Substitutions in a minibinder against an Amycolatopsis DUF4232 protein

The target is a DUF4232 domain-containing protein from Amycolatopsis.

Target sequence: MAACEPATPSPERADVQVGETSATNPIAAPSCAADQLTGTLEPGSPGAGQRYATLVLTNKSGPACTVDGYGDLRLADADDTALPTDSWREPDPAPTPVVLAQGDAAQRELHWTVVRAPEEPADGPCQPEPERLEVTPPDRAGLIPVPWSFGPVCQHGWLGGGAYTAR

Starting binder sequence: GNYYYYNYPPYQEEFLRDLAEQLGVEVDNLVFDEDAPEVLEILREKYGDEFVEYMYDFFYKRR

Predicted starting complex, target first:
Amino acid sequence: MAACEPATPSPERADVQVGETSATNPIAAPSCAADQLTGTLEPGSPGAGQRYATLVLTNKSGPACTVDGYGDLRLADADDTALPTDSWREPDPAPTPVVLAQGDAAQRELHWTVVRAPEEPADGPCQPEPERLEVTPPDRAGLIPVPWSFGPVCQHGWLGGGAYTAR
Amino acid sequence: GNYYYYNYPPYQEEFLRDLAEQLGVEVDNLVFDEDAPEVLEILREKYGDEFVEYMYDFFYKRR
């Protein structure tokens, strides 16, 4: 009696050939550049120790473009100096491509805390006051300046949110 | 960037309200303290050990 090892099945052939998709999609719209977008923040209702806002990016350009994922976020003061920012990419909603024709918008729901870390000042602001959120769209460079009117972001600028979705 | 599964707002708000109530402080003025064993025990019974440890790690030992 010979000892037999189960063989790892290997694909008999490469199934992934050009044309496997339902129809070969035309070239998808490219990732939105920062200069194609304008950004706003809409306040959400405050919760216990928590604050909320919706970041809205609108394609102000003629060509359609795509927003897919999270990009980056950076808090900045009145002099455009970066402030502590620790942005967290939450899994829900998951990334999905959002195609923006002219005037269409994508959004991320953001949340942060006003509960202080032990090393943050107990009185006054926990962190410097931001004047702007500087937004980098997914897969592209550049900064979209978005006014920030919500006060300091505690825990060293901790901002959480899921991926962009269609608005 | 980073992301968290347990960091969704509804559970954070409820936990923060309960913590503030136990400590006798306004929720928006909370500062996490390292030593509150009696408060932790109450919160562990309500939220479970894993969630409470996660919340304290988030506020005390983060970054």

All structures and binding effects described here are computed predictions, and none has been measured in an experiment.

1. What happens with aspartate in place of the binder's Asn29? This loop residue has no assignable contacts, because the starting design has no reliable placement on the target. Prediction: Computed binding goes down. The variant adds a negative charge but also lacks a settled position, so contacts cannot explain the drop.

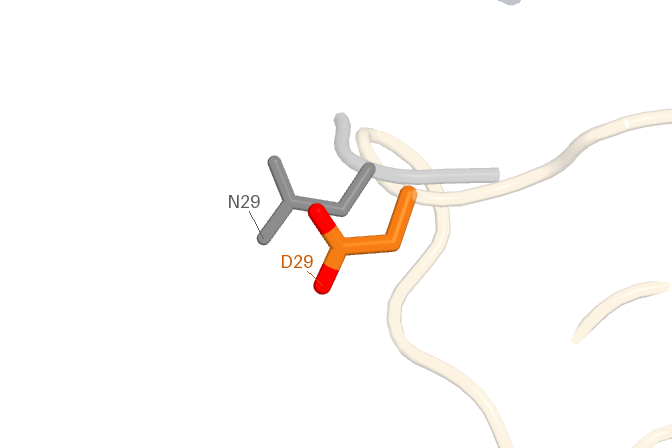
Aspartate in place of binder Asn29, with no target residue near enough to draw; close-ups show the old side chain in gray, the new one in orange and target residues in blue. Here and below, any dashes link polar atoms that lie close in one sampled model; the text follows the consensus of the predictions, so the two can differ.

2. How does leucine in place of Phe59, which has no known partner, affect the design? The residue sits in the binder's third helix. Prediction: Predicted affinity decreases, and the starting design remains the running best. Leucine is hydrophobic but lacks the aromatic ring, and where this variant would dock is unclear.

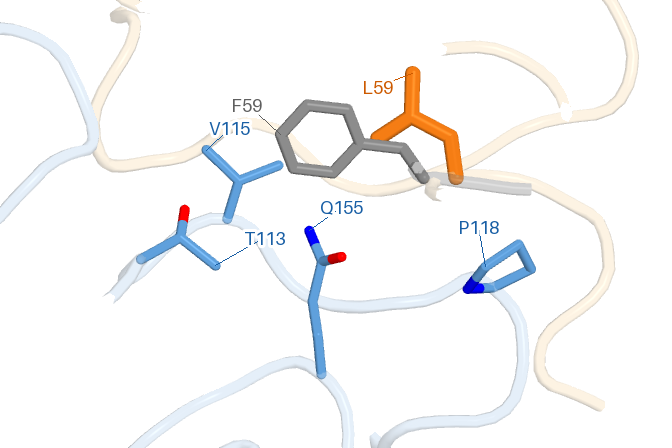
Leucine in place of binder Phe59, with target Thr113, Val115, Pro118 and Gln155.

3. What follows from serine in place of Asn2, phenylalanine in place of Tyr8 and isoleucine in place of Val27, all in binder loops with undefined contacts? Prediction: The combination is predicted to be deleterious and is dropped. No dependable complex emerges, and no single substitution can be blamed.

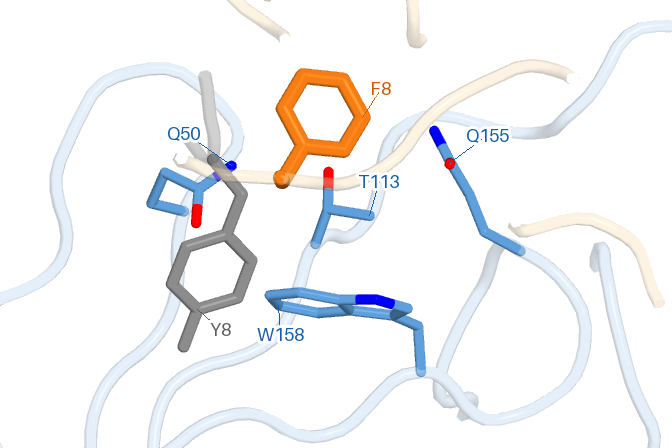
Phenylalanine in place of binder Tyr8, with target Gln50, Thr113, Gln155 and Trp158.

4. Does glutamine in place of Arg63, the binder's last residue and one without established contacts, make a difference? Prediction: Computed binding goes down relative to the starting design. The tail loses a positive charge, but the docking stays too uncertain to suggest a cause.

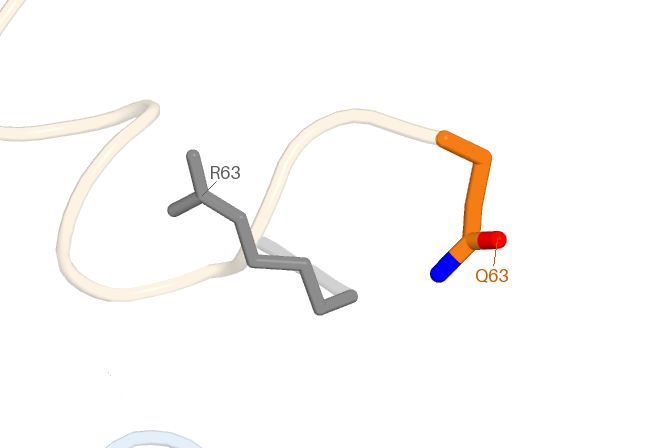
Glutamine in place of binder Arg63, with no target residue within drawing range.

5. What do serine in place of Asn2 and phenylalanine in place of Tyr8 do alongside histidine in place of Gln12, in the binder's first helix? None of the old residues has a known partner. Prediction: Predicted affinity decreases, and the placement remains unresolved. Both sets containing Ser2 and Phe8 fall behind the start, though neither tests that pair alone.

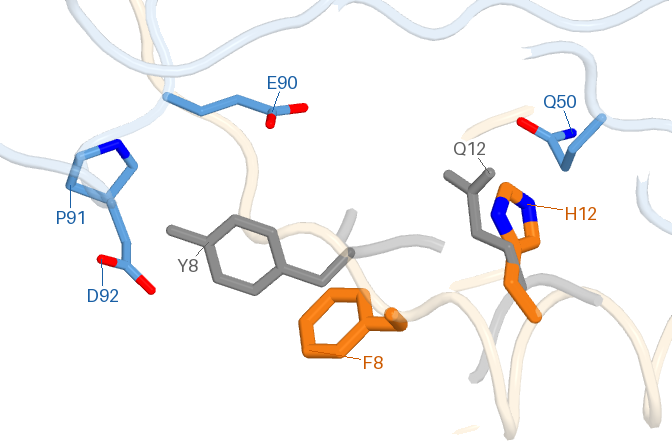
Phenylalanine in place of binder Tyr8 and histidine in place of Gln12, with target Gln50, Glu90, Pro91 and Asp92.

6. How does the binder fare with alanine in place of Pro9, methionine in place of Leu16 and lysine in place of Arg17? All lie in the first helix, whose contacts are undetermined. Prediction: Together they are predicted to be deleterious. Alanine generally suits helices and the other two substitutions are conservative, yet no trustworthy interface appears.

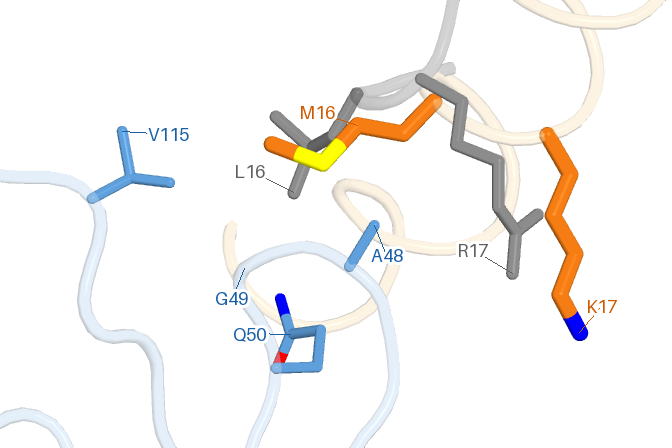
Methionine in place of binder Leu16 and lysine in place of Arg17, with target Ala48, Gly49, Gln50 and Val115.

7. What is the effect of glutamate in place of Asp28, a binder loop residue with no defined partner in the starting design? Prediction: Computed binding goes down. The charge is kept on a longer side chain, but without a settled complex the reason stays open.

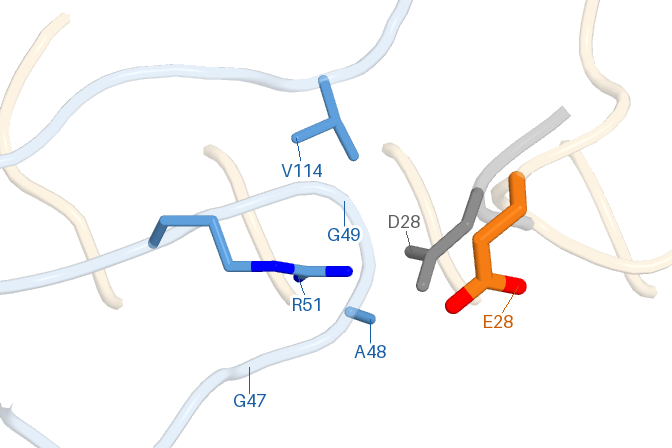
Glutamate in place of binder Asp28, with target Gly47, Ala48, Gly49, Arg51 and Val114.

8. What comes of alanine in place of Gly1, glutamine in place of Tyr8 and isoleucine in place of Val27, binder loop positions whose contacts are unknown? Prediction: Predicted affinity decreases, so the starting design is kept. This variant cannot be positioned with confidence either.

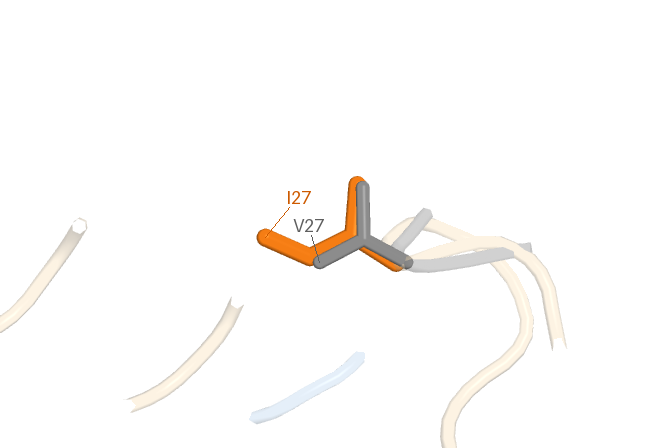
Isoleucine in place of binder Val27, with no target residue close enough to show.

9. How does the design respond to aspartate in place of Glu13, glutamine in place of Asp28 and methionine in place of Arg63? These charged residues of the binder's first helix, a loop and the tail have no assigned contacts. Prediction: The set is predicted to be deleterious. The binder's position remains uncertain, leaving no structural explanation.

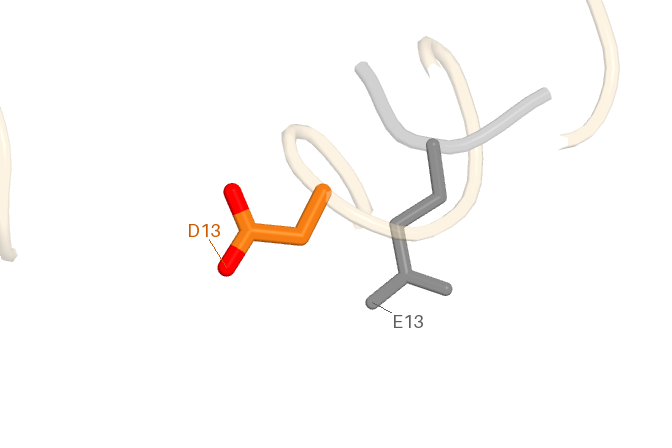
Aspartate in place of binder Glu13, with no target residue near enough to appear.

10. What changes with proline in place of Asp28, methionine in place of Leu30 and leucine in place of Arg63, all binder loop residues without identified partners? Prediction: Computed binding goes down, and the start is still the running best. Two charges disappear and proline restricts the backbone, but there is no reliable complex in which to judge either effect.

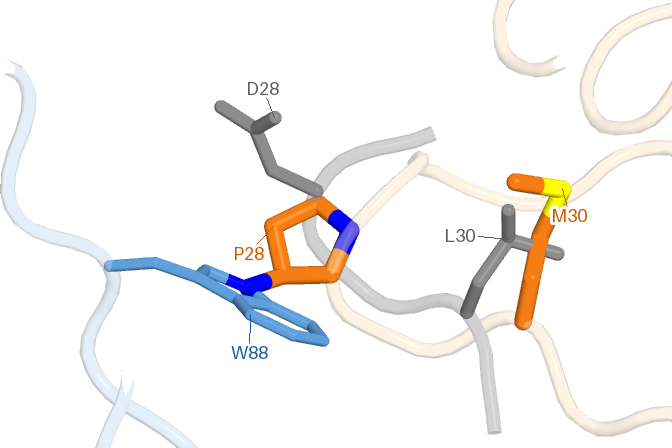
Proline in place of binder Asp28 and methionine in place of Leu30, with target Trp88.

11. What happens with lysine in place of Tyr3, leucine in place of Pro37 and arginine in place of Tyr60? They sit in the binder's strand, second helix and tail, respectively, with no established contacts. Prediction: Predicted affinity increases greatly, and this variant becomes the running best. The binder now takes a defined position, with its Lys3 forming a salt bridge to target Asp86 and lying against target Trp88. Lysine plausibly suits this spot because its charged tip complements the acid while its hydrocarbon stem can rest on the indole ring. Binder Leu37 and Arg60 make no lasting target contact, but they could affect the fold, so Lys3 cannot take sole credit.

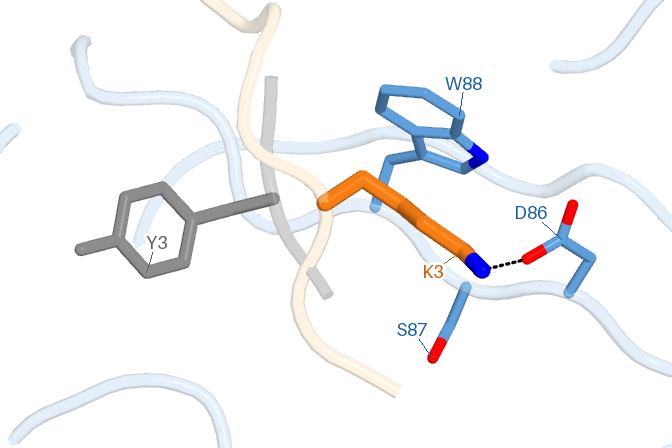
Lysine in place of binder Tyr3, with target Asp86, Ser87 and Trp88.

12. What does leucine in place of Gln22 do? This residue of the binder's first helix has no consistent contact with the target. Prediction: The substitution is predicted to be about neutral and is not kept. Leu22 also stays off the target. Elsewhere, binder Asp28 gains a backbone hydrogen bond to target Arg116 and binder Phe58 meets target Gln155, without a clear net benefit.

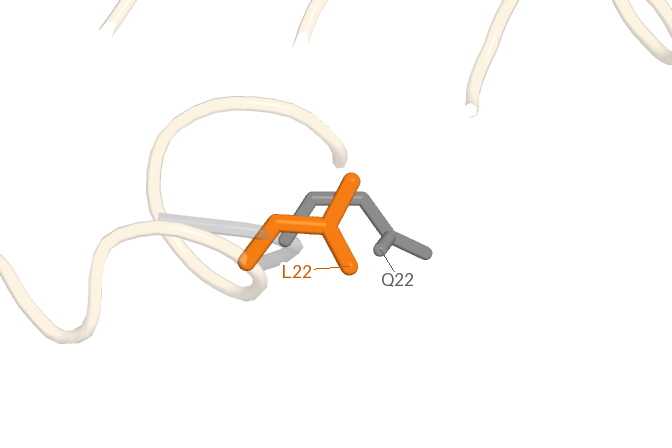
Leucine in place of binder Gln22, with no target residue within drawing range.

13. How does the running best fare with glutamate in place of Pro10 and valine in place of Gln12 in its first helix, plus arginine in place of Lys61 in its tail? None of the old residues steadily touches the target. Prediction: The modelled interface improves, and all three are carried forward. Binder Val12 now rests against target Gln50 and binder Arg61 against target Trp88, while Glu10 finds no regular partner. Valine's compact nonpolar surface and arginine's flat guanidinium group, which pairs well with aromatic rings, may add useful packing, although their contributions are not separated.

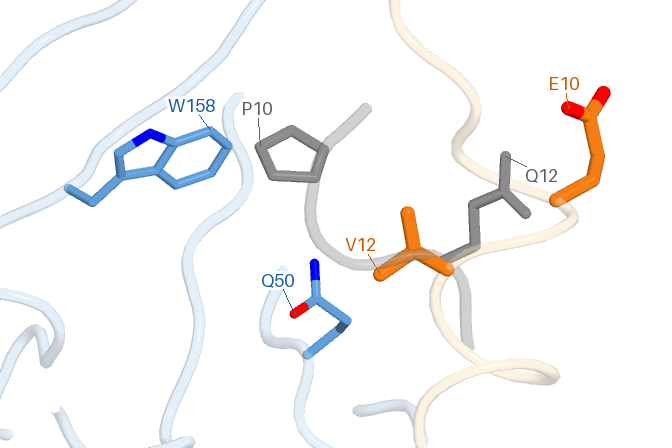
Valine in place of binder Gln12 and glutamate in place of Pro10, with target Gln50 and Trp158.

14. What follows from lysine in place of Gly1, asparagine in place of Leu30 and leucine in place of Val31, all in binder loops? Gly1 has no stable contact, Leu30 lies against target Val115 and shares a backbone hydrogen bond with target Arg116, and Val31 touches that same arginine. Prediction: Computed binding goes down sharply, and the variant is discarded. It no longer docks in a dependable way. Polar asparagine is probably a poor partner for the target's hydrophobic Val115, though the other two substitutions may contribute.

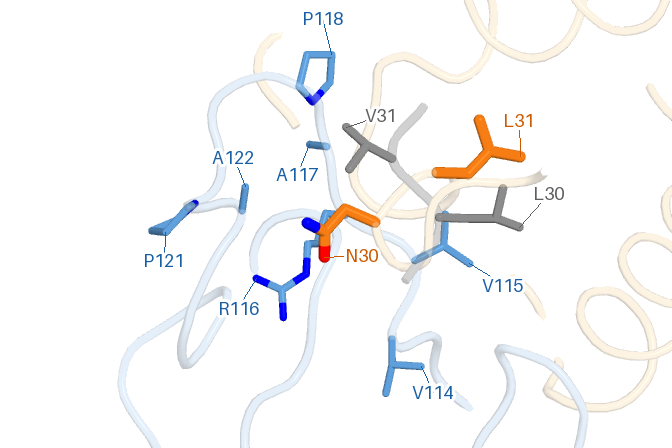
Asparagine in place of binder Leu30 and leucine in place of Val31, with target residues including Val115, Arg116, Pro118 and Ala122.

15. What is the effect of glutamine in place of Arg17, glutamate in place of Asp33 and leucine in place of Arg61? In the binder's first helix, Arg17 leans on target Ala48; in its loops, Asp33 grazes target Pro118 and Arg61 meets target Trp88. Prediction: The modelled interface deteriorates markedly, so the running best stands. Gln17 only brushes Ala48, while Glu33 and Leu61 hold no steady contact. Binder Glu13 also loses its hydrogen bond to the backbone of target Ala48. The long arginines may help secure two separate patches, but the loss cannot be pinned on one substitution.

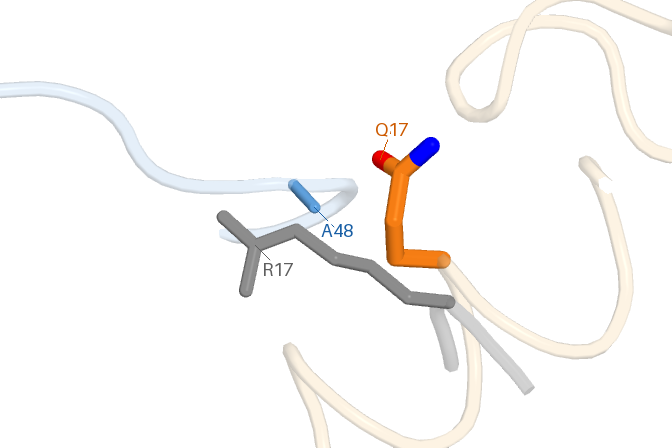
Glutamine in place of binder Arg17, with target Ala48.

16. What does leucine in place of Glu13 do in the binder's first helix? The glutamate fits against target Gly47 and Gln50 and forms hydrogen bonds with target Tyr52 and the backbone of target Ala48. Prediction: This single substitution is predicted to be strongly deleterious and is not retained. The binder loses its defined placement. Leucine's side chain cannot accept hydrogen bonds, which suggests that the carboxylate anchors the helix in a way that nonpolar bulk cannot.

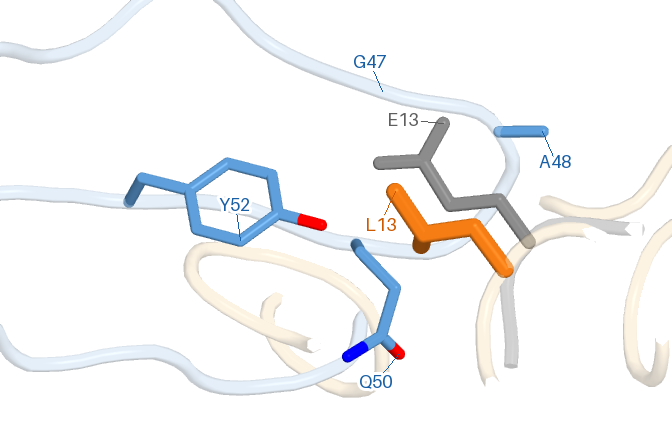
Leucine in place of binder Glu13, with target Gly47, Ala48, Gln50 and Tyr52.

17. How does leucine in place of Gln22 fare in the present running best, which carries Glu10, Val12 and Arg61? This first-helix glutamine still has no regular target partner. Prediction: Computed binding goes up, and Leu22 is kept. It makes no persistent target contact itself, but binder Asn2 gains a hydrogen bond to target Arg89, and binder Tyr5 gains packing against target Glu90 and a hydrogen bond to target His111. The effect is presumably indirect, perhaps through the binder's own fold. Since the same substitution is about neutral in variant 12, any benefit seems to depend on the surrounding sequence.

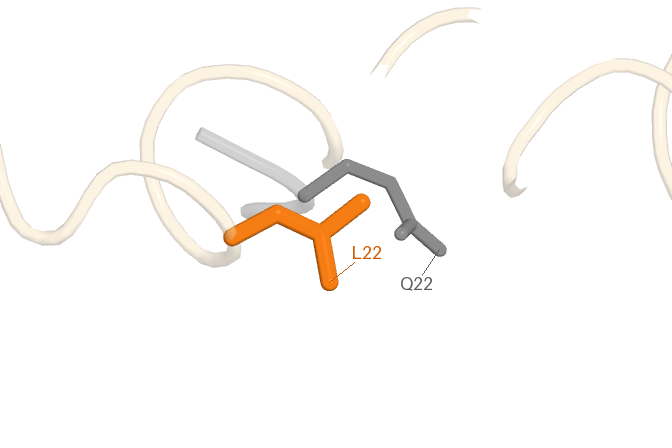
Leucine in place of binder Gln22, with no target residue close enough to show.

18. What comes of leucine in place of Lys3, lysine in place of Arg17 and isoleucine in place of Asp28? On the binder's strand, Lys3 pairs with target Asp86, rests on target Trp88 and shares a backbone hydrogen bond with target Arg89. The helix residue Arg17 touches target Ala48. The loop residue Asp28 forms a salt bridge with target Arg51, bonds to the backbone of target Gly49 and contacts target Val114. Prediction: Predicted affinity decreases steeply, leaving the running best unchanged. No reliable complex remains. Removing the charged partners of both Asp86 and Arg51 is a likely cause, though none of the three substitutions is tested alone.

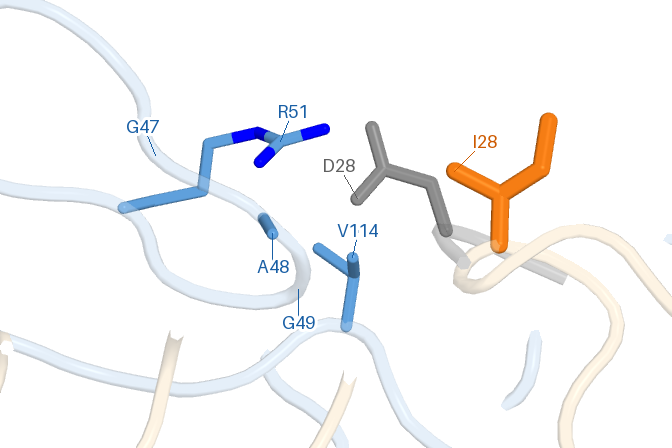
Isoleucine in place of binder Asp28, with target Gly47, Ala48, Gly49, Arg51 and Val114.

The best design overall is variant 17, which differs from the start by Lys3, Glu10, Val12, Leu22, Leu37, Arg60 and Arg61. Its predicted binding is far better than that of the start, and its interface is modelled with confidence.

Final binder sequence: GNKYYYNYPEYVEEFLRDLAELLGVEVDNLVFDEDALEVLEILREKYGDEFVEYMYDFFRRRR

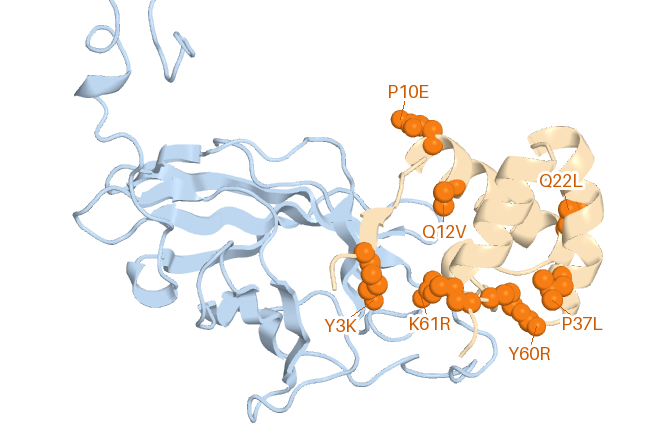
The whole final complex, with the target in pale blue, the binder in pale orange and the side chains that differ from the start as orange spheres.

Against this target, the predictions favor a binder strand that pairs with the backbone of target Arg89 through positions 3 and 5. Position 3 suits a long, positive side chain that reaches target Asp86 and Trp88. Tyrosine at position 5 offers both aromatic packing and hydrogen bonding among target Trp88, Glu90, His111 and Trp158.

Around the target's Gly47 to Tyr52 stretch, the predictions favor acidic residues at binder positions 13 and 28, supported by packing from binder Val12, Leu16 and Arg17. The case for Glu13 is the most direct, because it is replaced on its own in a well-defined complex. Hydrophobic binder residues Leu16, Leu30 and Phe59 cover target Val115, while the backbone at binder positions 30 and 32 bonds to that of target Arg116. In the final binder's tail, Arg60 lies against target Pro118 and Arg61 forms a salt bridge with target Asp86.

The predictions disfavor leucine at binder position 13. On the less direct evidence of combined substitutions, they also disfavor nonpolar replacements at positions 3, 28 and 61, a polar residue at 30, and the loss of arginine at 17.